The target is a bacterial bacilliredoxin of the BrxA/BrxB family.

Target sequence: MQTFRYNPMAVQPMREELTRLGFEELLTPDDVDRALDEPRGTLLMVVNSVCGCSAGAARPGVRLALQHATRPDRLVTVFAGMEVDATDRARSRFTGYAPSSPQIALFKNGQLVHMLERGDIQGRSADAVAVELRSAFDKHCGPVAVG

Starting minibinder sequence: MMEELEELYQKALRKLERLRRLAKENADGPEGEKILAAAYGMRIMILLIAQAREALENGEEVSEEIVEDFRDFVNEPFKKIDTGYFRGFFVEEQ

Computed backbone of the complex, before any changes:
Amino acid sequence: MQTFRYNPMAVQPMREELTRLGFEELLTPDDVDRALDEPRGTLLMVVNSVCGCSAGAARPGVRLALQHATRPDRLVTVFAGMEVDATDRARSRFTGYAPSSPQIALFKNGQLVHMLERGDIQGRSADAVAVELRSAFDKHCGPVAVG
Amino acid sequence: MMEELEELYQKALRKLERLRRLAKENADGPEGEKILAAAYGMRIMILLIAQAREALENGEEVSEEIVEDFRDFVNEPFKKIDTGYFRGFFVEEQ
Repeated sequence: MQTFRYNPMAVQPMREELTRLGFEELLTPDDVDRALDEPRGTLLMVVNSVCGCSAGAARPGVRLALQHATRPDRLVTVFAGMEVDATDRARSRFTGYAPSSPQIALFKNGQLVHMLERGDIQGRSADAVAVELRSAFDKHCGPVAVG
Repeated sequence: MMEELEELYQKALRKLERLRRLAKENADGPEGEKILAAAYGMRIMILLIAQAREALENGEEVSEEIVEDFRDFVNEPFKKIDTGYFRGFFVEEQ
């Protein structure tokens, strides 16, 4: 039995919206483990998707938030509906949260410290999402070191 | 599931026609470009829904999460969708 996946060419621009910002795409469960098993630092994970909330709020909100001086050390993403196994593995690390799309998760030293679920994103502007993300970055991420 | 995909497909077709009309009405303003991008995005969504319907007819599994993505996109007001990722398609065609 085959499981439906989106046409890769149709979703490529949605991937590029994040990779252009420096996100690394995690394509396999092993990729996810390597990223999330890192014991130090901060990491932002975006569960990317085709949905309107991702297009209208999550991806542009992340773009705006990353203009902030304080930001996570690493940026990673999985694509729900394409890399199903990688997405499932990432979601297994979102302790206390059910699967939803989109999701934006902030990890500090391997521990989940902030989550925006679909319900936190739906109906909000990209600016509102960015405000919440910048607040989380300020709380959990160190300032950029000045040499 | 097939019944909902058919409903979403038809709704997307109707929204695409409305978006194309609005794009013509707003061709000279900054809203025109955004409306064209939204129309292109809806065109992509129509193709993806058709692909999923064909997959179901062929015995493939389509997850509820995928149907939820279609539902959310088709029902989202076009003015809230940041369509920047679709603008590249329109630029290349021009």

All structures, and the effect of every mutation, were inferred from computational predictions rather than measured.

## Variant 1

Leu48→Ile/Ile66→Leu was predicted to diminish binding, and the starting design remained the lead. Leu48 in binder helix 2 had packed against target Tyr6 and Ala10, and Ile66 in helix 3 against target Phe4 and Tyr6. The variant could not be placed reliably, suggesting that side-chain branching mattered at one or both positions.

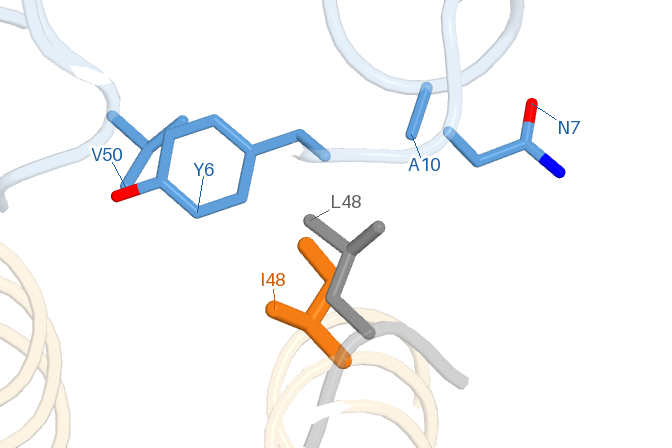
Leu48→Ile near target Tyr6, Asn7, Ala10 and Val50, with the old side chain gray, the new one orange and target residues blue. Dashes in these pictures mark polar contacts in a single prediction; some don't hold up in repeat predictions, and the text doesn't count them.

## Variant 2

Gln51→Glu was predicted to boost binding greatly and became the current lead. In binder helix 2, Gln51 had packed on target Phe4 and hydrogen-bonded to the backbone of Arg5 and Asn7. Glu51 kept the Phe4 contact and both packed against and hydrogen-bonded to Asn7, while binder Asp69 gained packing on target Tyr6. The similarly sized carboxylate, a strong hydrogen-bond acceptor, may have suited Asn7 better.

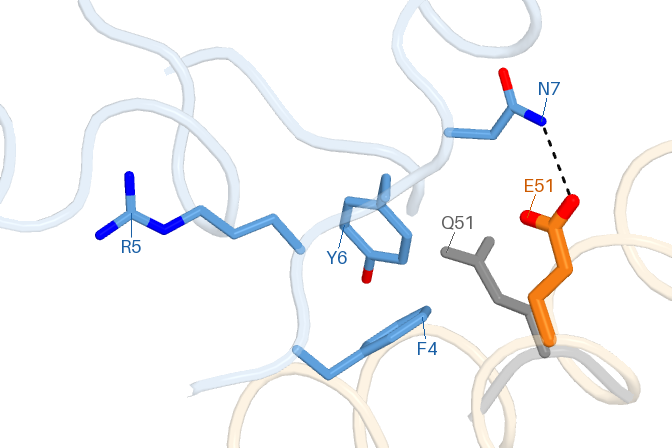
Gln51→Glu beside target Phe4, Arg5, Tyr6 and Asn7.

## Variant 3

Phe90→Ile was predicted to be neutral and was not kept. Neither side chain at this helix 4 position contacted the target consistently. Binder Ile81 gained packing on target Gly56, without apparent benefit.

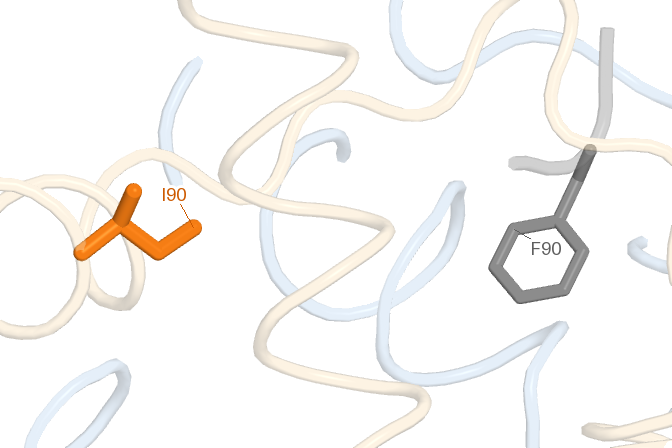
Phe90→Ile, with the old binder overlaid on the new pose and no target residue nearby.

## Variant 4

Phe89→Tyr left predicted binding essentially unchanged, and the lead stood. In the current lead, Phe89 in helix 4 had no persistent target contact, and the added hydroxyl found no steady partner.

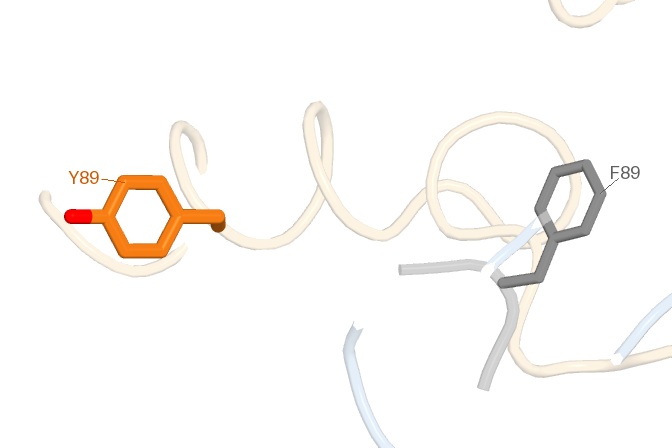
Phe89→Tyr, with the old binder overlaid on the new pose and no target residue in range.

## Variant 5

Glu68→Arg/Phe70→Tyr was expected to be a much weaker binder and was discarded. In binder helix 3, Glu68 had only grazed target Arg118, while Phe70 had packed on target Tyr6. No dependable binding mode emerged. Repulsion between the arginines or a poorly accommodated hydroxyl could have been responsible, but the mutations were not separated.

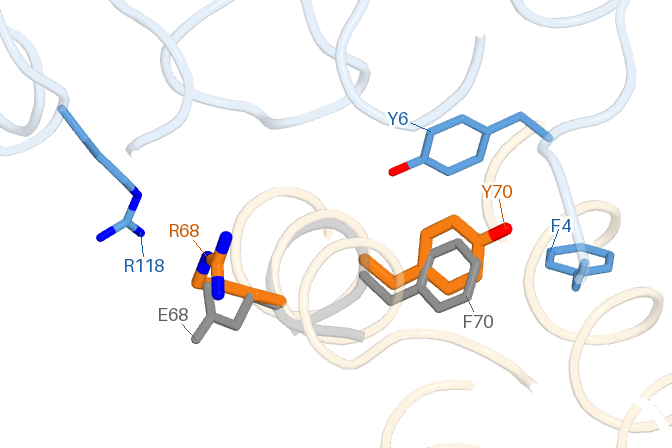
Glu68→Arg/Phe70→Tyr with target Phe4, Tyr6 and Arg118.

## Variant 6

Glu76→Lys had no appreciable effect on predicted binding and was not adopted. Glu76, in the loop after helix 3, had lacked a steady contact in the current lead. Lys76 packed on target Gly52 and Cys53, and binder Leu48 reached target Asn7, but these additions evidently contributed little.

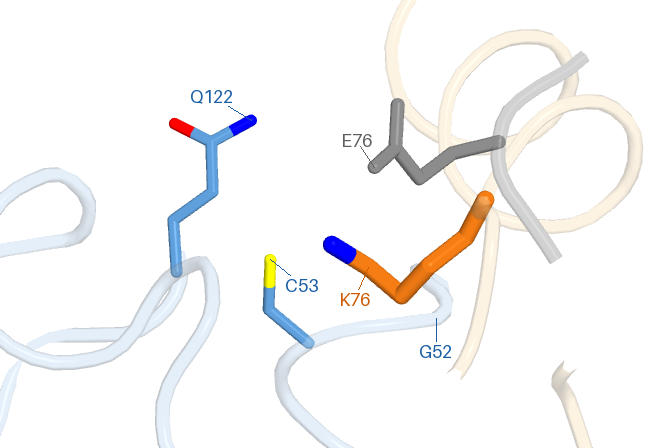
Glu76→Lys near target Gly52, Cys53 and Gln122.

## Variant 7

Glu61→Phe/Asp69→Gln was predicted to be neutral, leaving the lead unchanged. Binder loop residue 61 kept its packing on target Met1 and added Thr3. Its hydrogen bonds with target Gln2 and Phe4 ran backbone to backbone, which probably explained their survival.

In helix 3, Gln69 preserved the aspartate's hydrogen bond to target Tyr6 and packing on Cys51. It traded packing on Tyr6 for packing and a hydrogen bond to the backbone at target Val50.

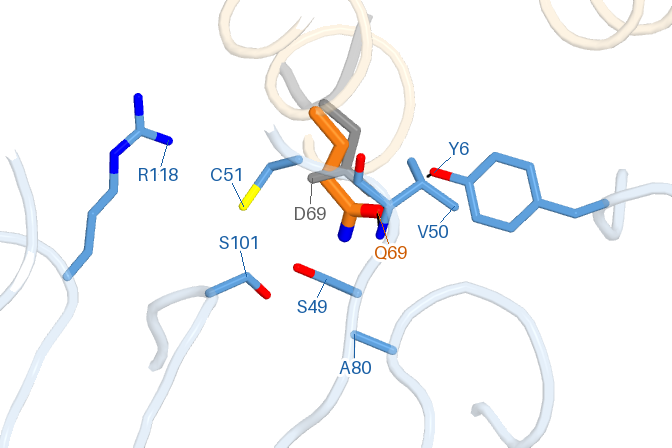
Asp69→Gln among target Tyr6, Ser49, Val50, Cys51, Ala80, Ser101 and Arg118.

## Variant 8

Phe90→Met was expected to bind about as well as the current lead and was set aside. Like phenylalanine, the flexible methionine made no lasting target contact from helix 4.

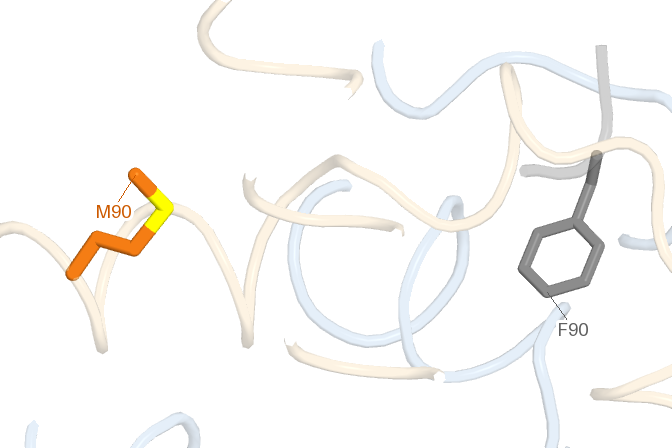
Phe90→Met, with the old binder superposed on the new pose and no target residue nearby.

## Variant 9

Phe73→Gln was predicted to destabilize the complex severely and was dropped. The ring in binder helix 3 had packed on target Gly52, whereas glutamine hydrogen-bonded to that residue's backbone. The binder shifted, and its Asp69 and Asp72 lost their packing on target Cys51. Binder Glu65 lost its hydrogen bond to target Ser101 and approached the like-charged target Asp88. A broad nonpolar face thus appeared to seat this helix better than a polar amide.

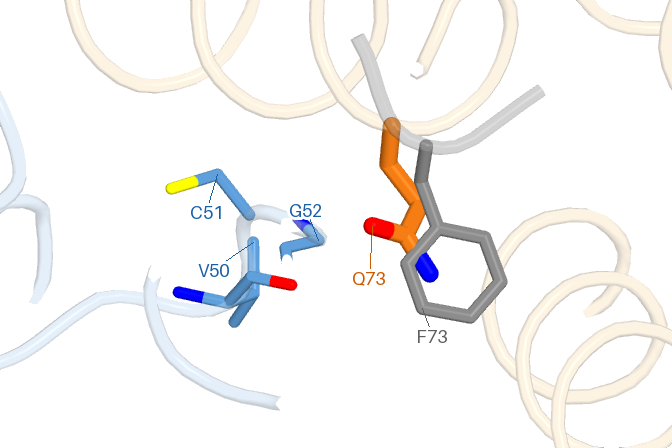
Phe73→Gln beside target Val50, Cys51 and Gly52.

## Variant 10

Glu51→Tyr/Arg87→His was predicted to be highly deleterious and was not retained. Binder Glu51 had engaged target Phe4 and Asn7, while Arg87 in helix 4 had no stable contact. The variant gave no reliable complex. Position 51 was the likelier cause, although this pair alone could not establish that.

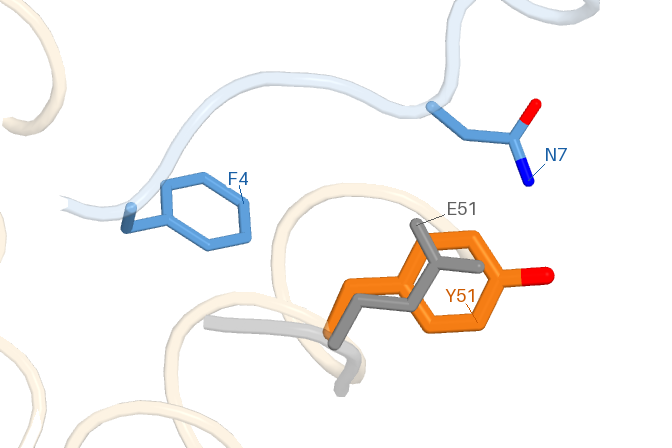
Glu51→Tyr near target Phe4 and Asn7, in the double mutant.

## Variant 11

Glu51→Tyr alone sharply diminished predicted binding, and the lead was unchanged. The binder again lacked a well-defined placement, so this mutation was sufficient without His87. The bulky ring probably could not reproduce glutamate's fit against target Phe4 and its hydrogen bond to Asn7.

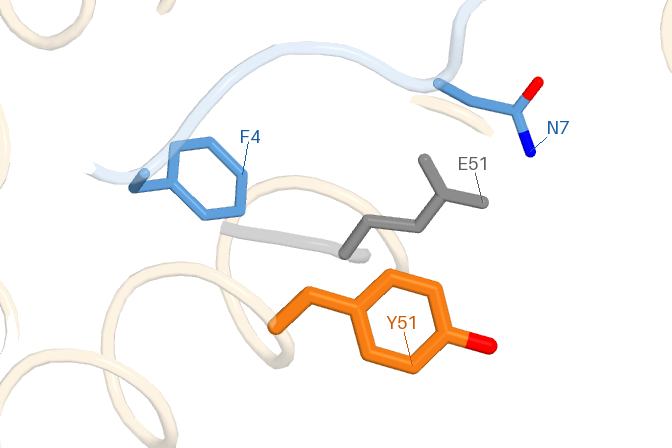
The single mutation Glu51→Tyr near target Phe4 and Asn7.

## Variant 12

Phe90→Val was predicted to be neutral and was not carried forward. The binder's pose moved, but position 90 still had no steady target contact. Its tolerance of isoleucine, methionine and valine suggested that it contributed little to the interface.

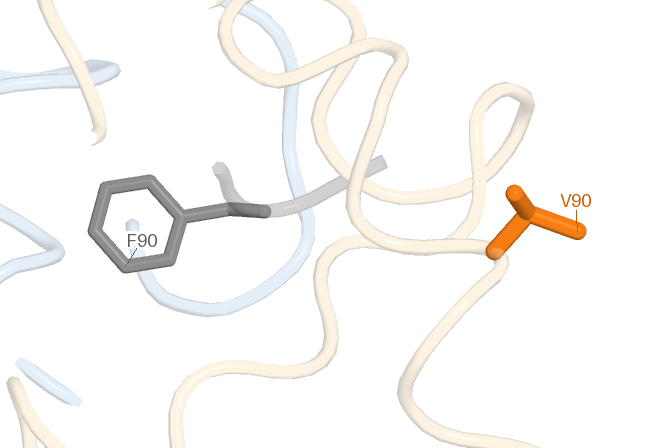
Phe90→Val, with the old binder overlaid on the new pose and no target residue in range.

## Variant 13

Phe70→Ile/Phe89→Tyr was expected to be a stronger binder and became the current lead. Ile70 maintained the packing on target Tyr6. Tyr89 now packed on target Pro13 and hydrogen-bonded to Glu16, contacts that Phe89 had lacked in the lead.

Binder Ile44 replaced Leu48 against target Ala10, binder Ile66 reached target Gly81, and binder Asp69 lost its packing and hydrogen bond with Tyr6. Since Tyr89 alone had been neutral, the smaller Ile70 may have allowed a repacking that brought the hydroxyl within reach. Ile70 was not tested alone, so its own contribution remained uncertain.

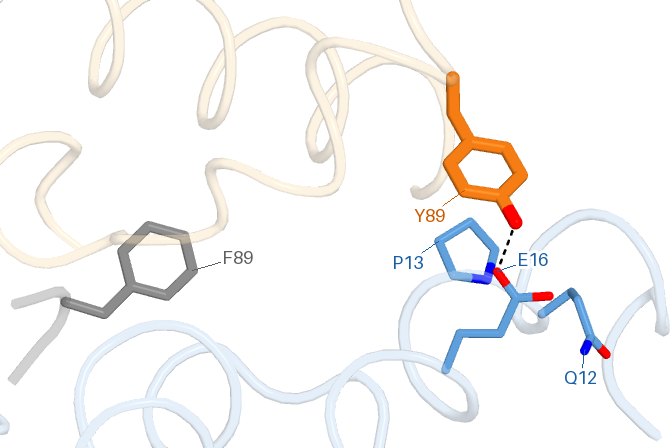
Phe89→Tyr with target Gln12, Pro13 and Glu16, and the old binder overlaid on the new pose.

## Variant 14

Glu76→Lys, applied to this new lead, was predicted to stabilize the complex and was carried forward. Both side chains packed on target Gly52, so the local contact did not explain the gain. Elsewhere, binder Ile44 added packing on target Met14, and binder Asp69 formed a salt bridge with target Arg118. Given its neutral result in variant 6, the benefit appeared to be indirect and to depend on the Ile70/Tyr89 background.

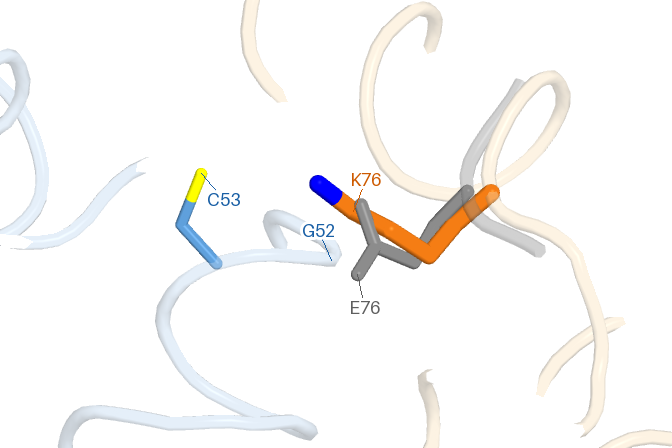
Glu76→Lys beside target Gly52 and Cys53.

## Variant 15

Val62→Thr was predicted to diminish binding drastically and was discarded. Val62, in the binder loop between helices 2 and 3, had packed on target Phe4, and the variant could not be positioned with confidence. Threonine has nearly the same shape but replaces a methyl with a hydroxyl, suggesting that this contact needed to be nonpolar.

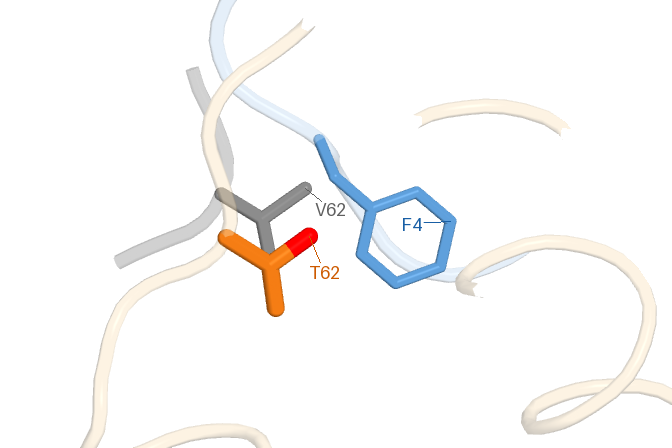
Val62→Thr next to target Phe4.

## Variant 16

Glu6→Arg was predicted to be neutral and was not kept. Neither residue made a steady target contact from binder helix 1, consistent with the charge reversal having little effect.

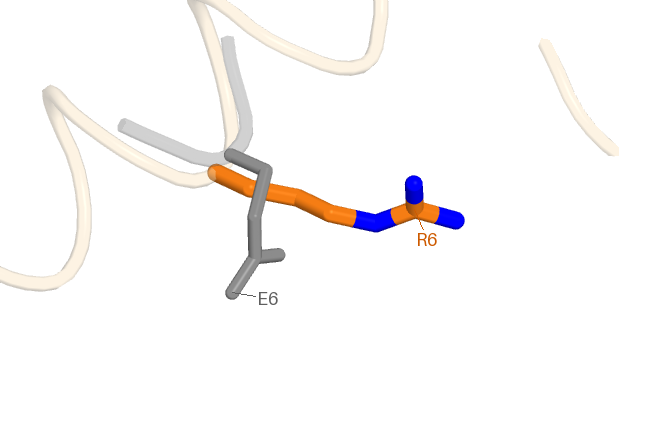
Glu6→Arg, with no target residue close enough to be drawn.

## Final design and target preferences

The best design was variant 14, carrying Gln51→Glu/Phe70→Ile/Glu76→Lys/Phe89→Tyr. It had a confidently modelled interface and was expected to be a far stronger binder than the starting design.

Final sequence: MMEELEELYQKALRKLERLRRLAKENADGPEGEKILAAAYGMRIMILLIAEAREALENGEEVSEEIVEDIRDFVNKPFKKIDTGYFRGYFVEEQ

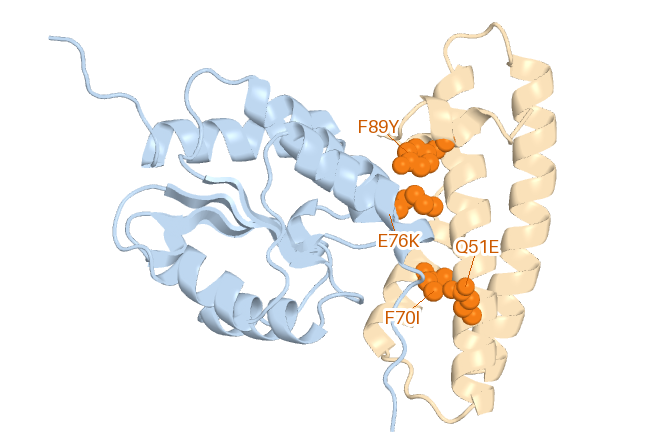
The final complex, with the target pale blue, the binder pale orange and side chains that differ from the start as orange spheres.

The predictions favored a largely nonpolar cradle for target Phe4 and Tyr6, built from binder Leu48, Ala52, Ala55, Val62, Ile66 and Ile70. Glutamate was preferred at its edge, where binder position 51 hydrogen-bonded to target Asn7. The backbone of binder residue 61 paired with target Gln2 and Phe4.

Around target Cys51 and Gly52, the models favored Phe73 over a polar replacement. Binder Glu65, Asp69 and Asp72 complemented target Arg91 and Arg118, although the charge at 69 was dispensable in an earlier double mutant. Tyr89, reaching target Pro13 and Glu16, was favored together with Ile70, and Lys76 only once both were present. Binder positions 6 and 90 tolerated the changes tried.

The predictions argued against tyrosine at binder position 51, polar replacements for Val62 or Phe73, and the pairs Leu48→Ile/Ile66→Leu and Glu68→Arg/Phe70→Tyr.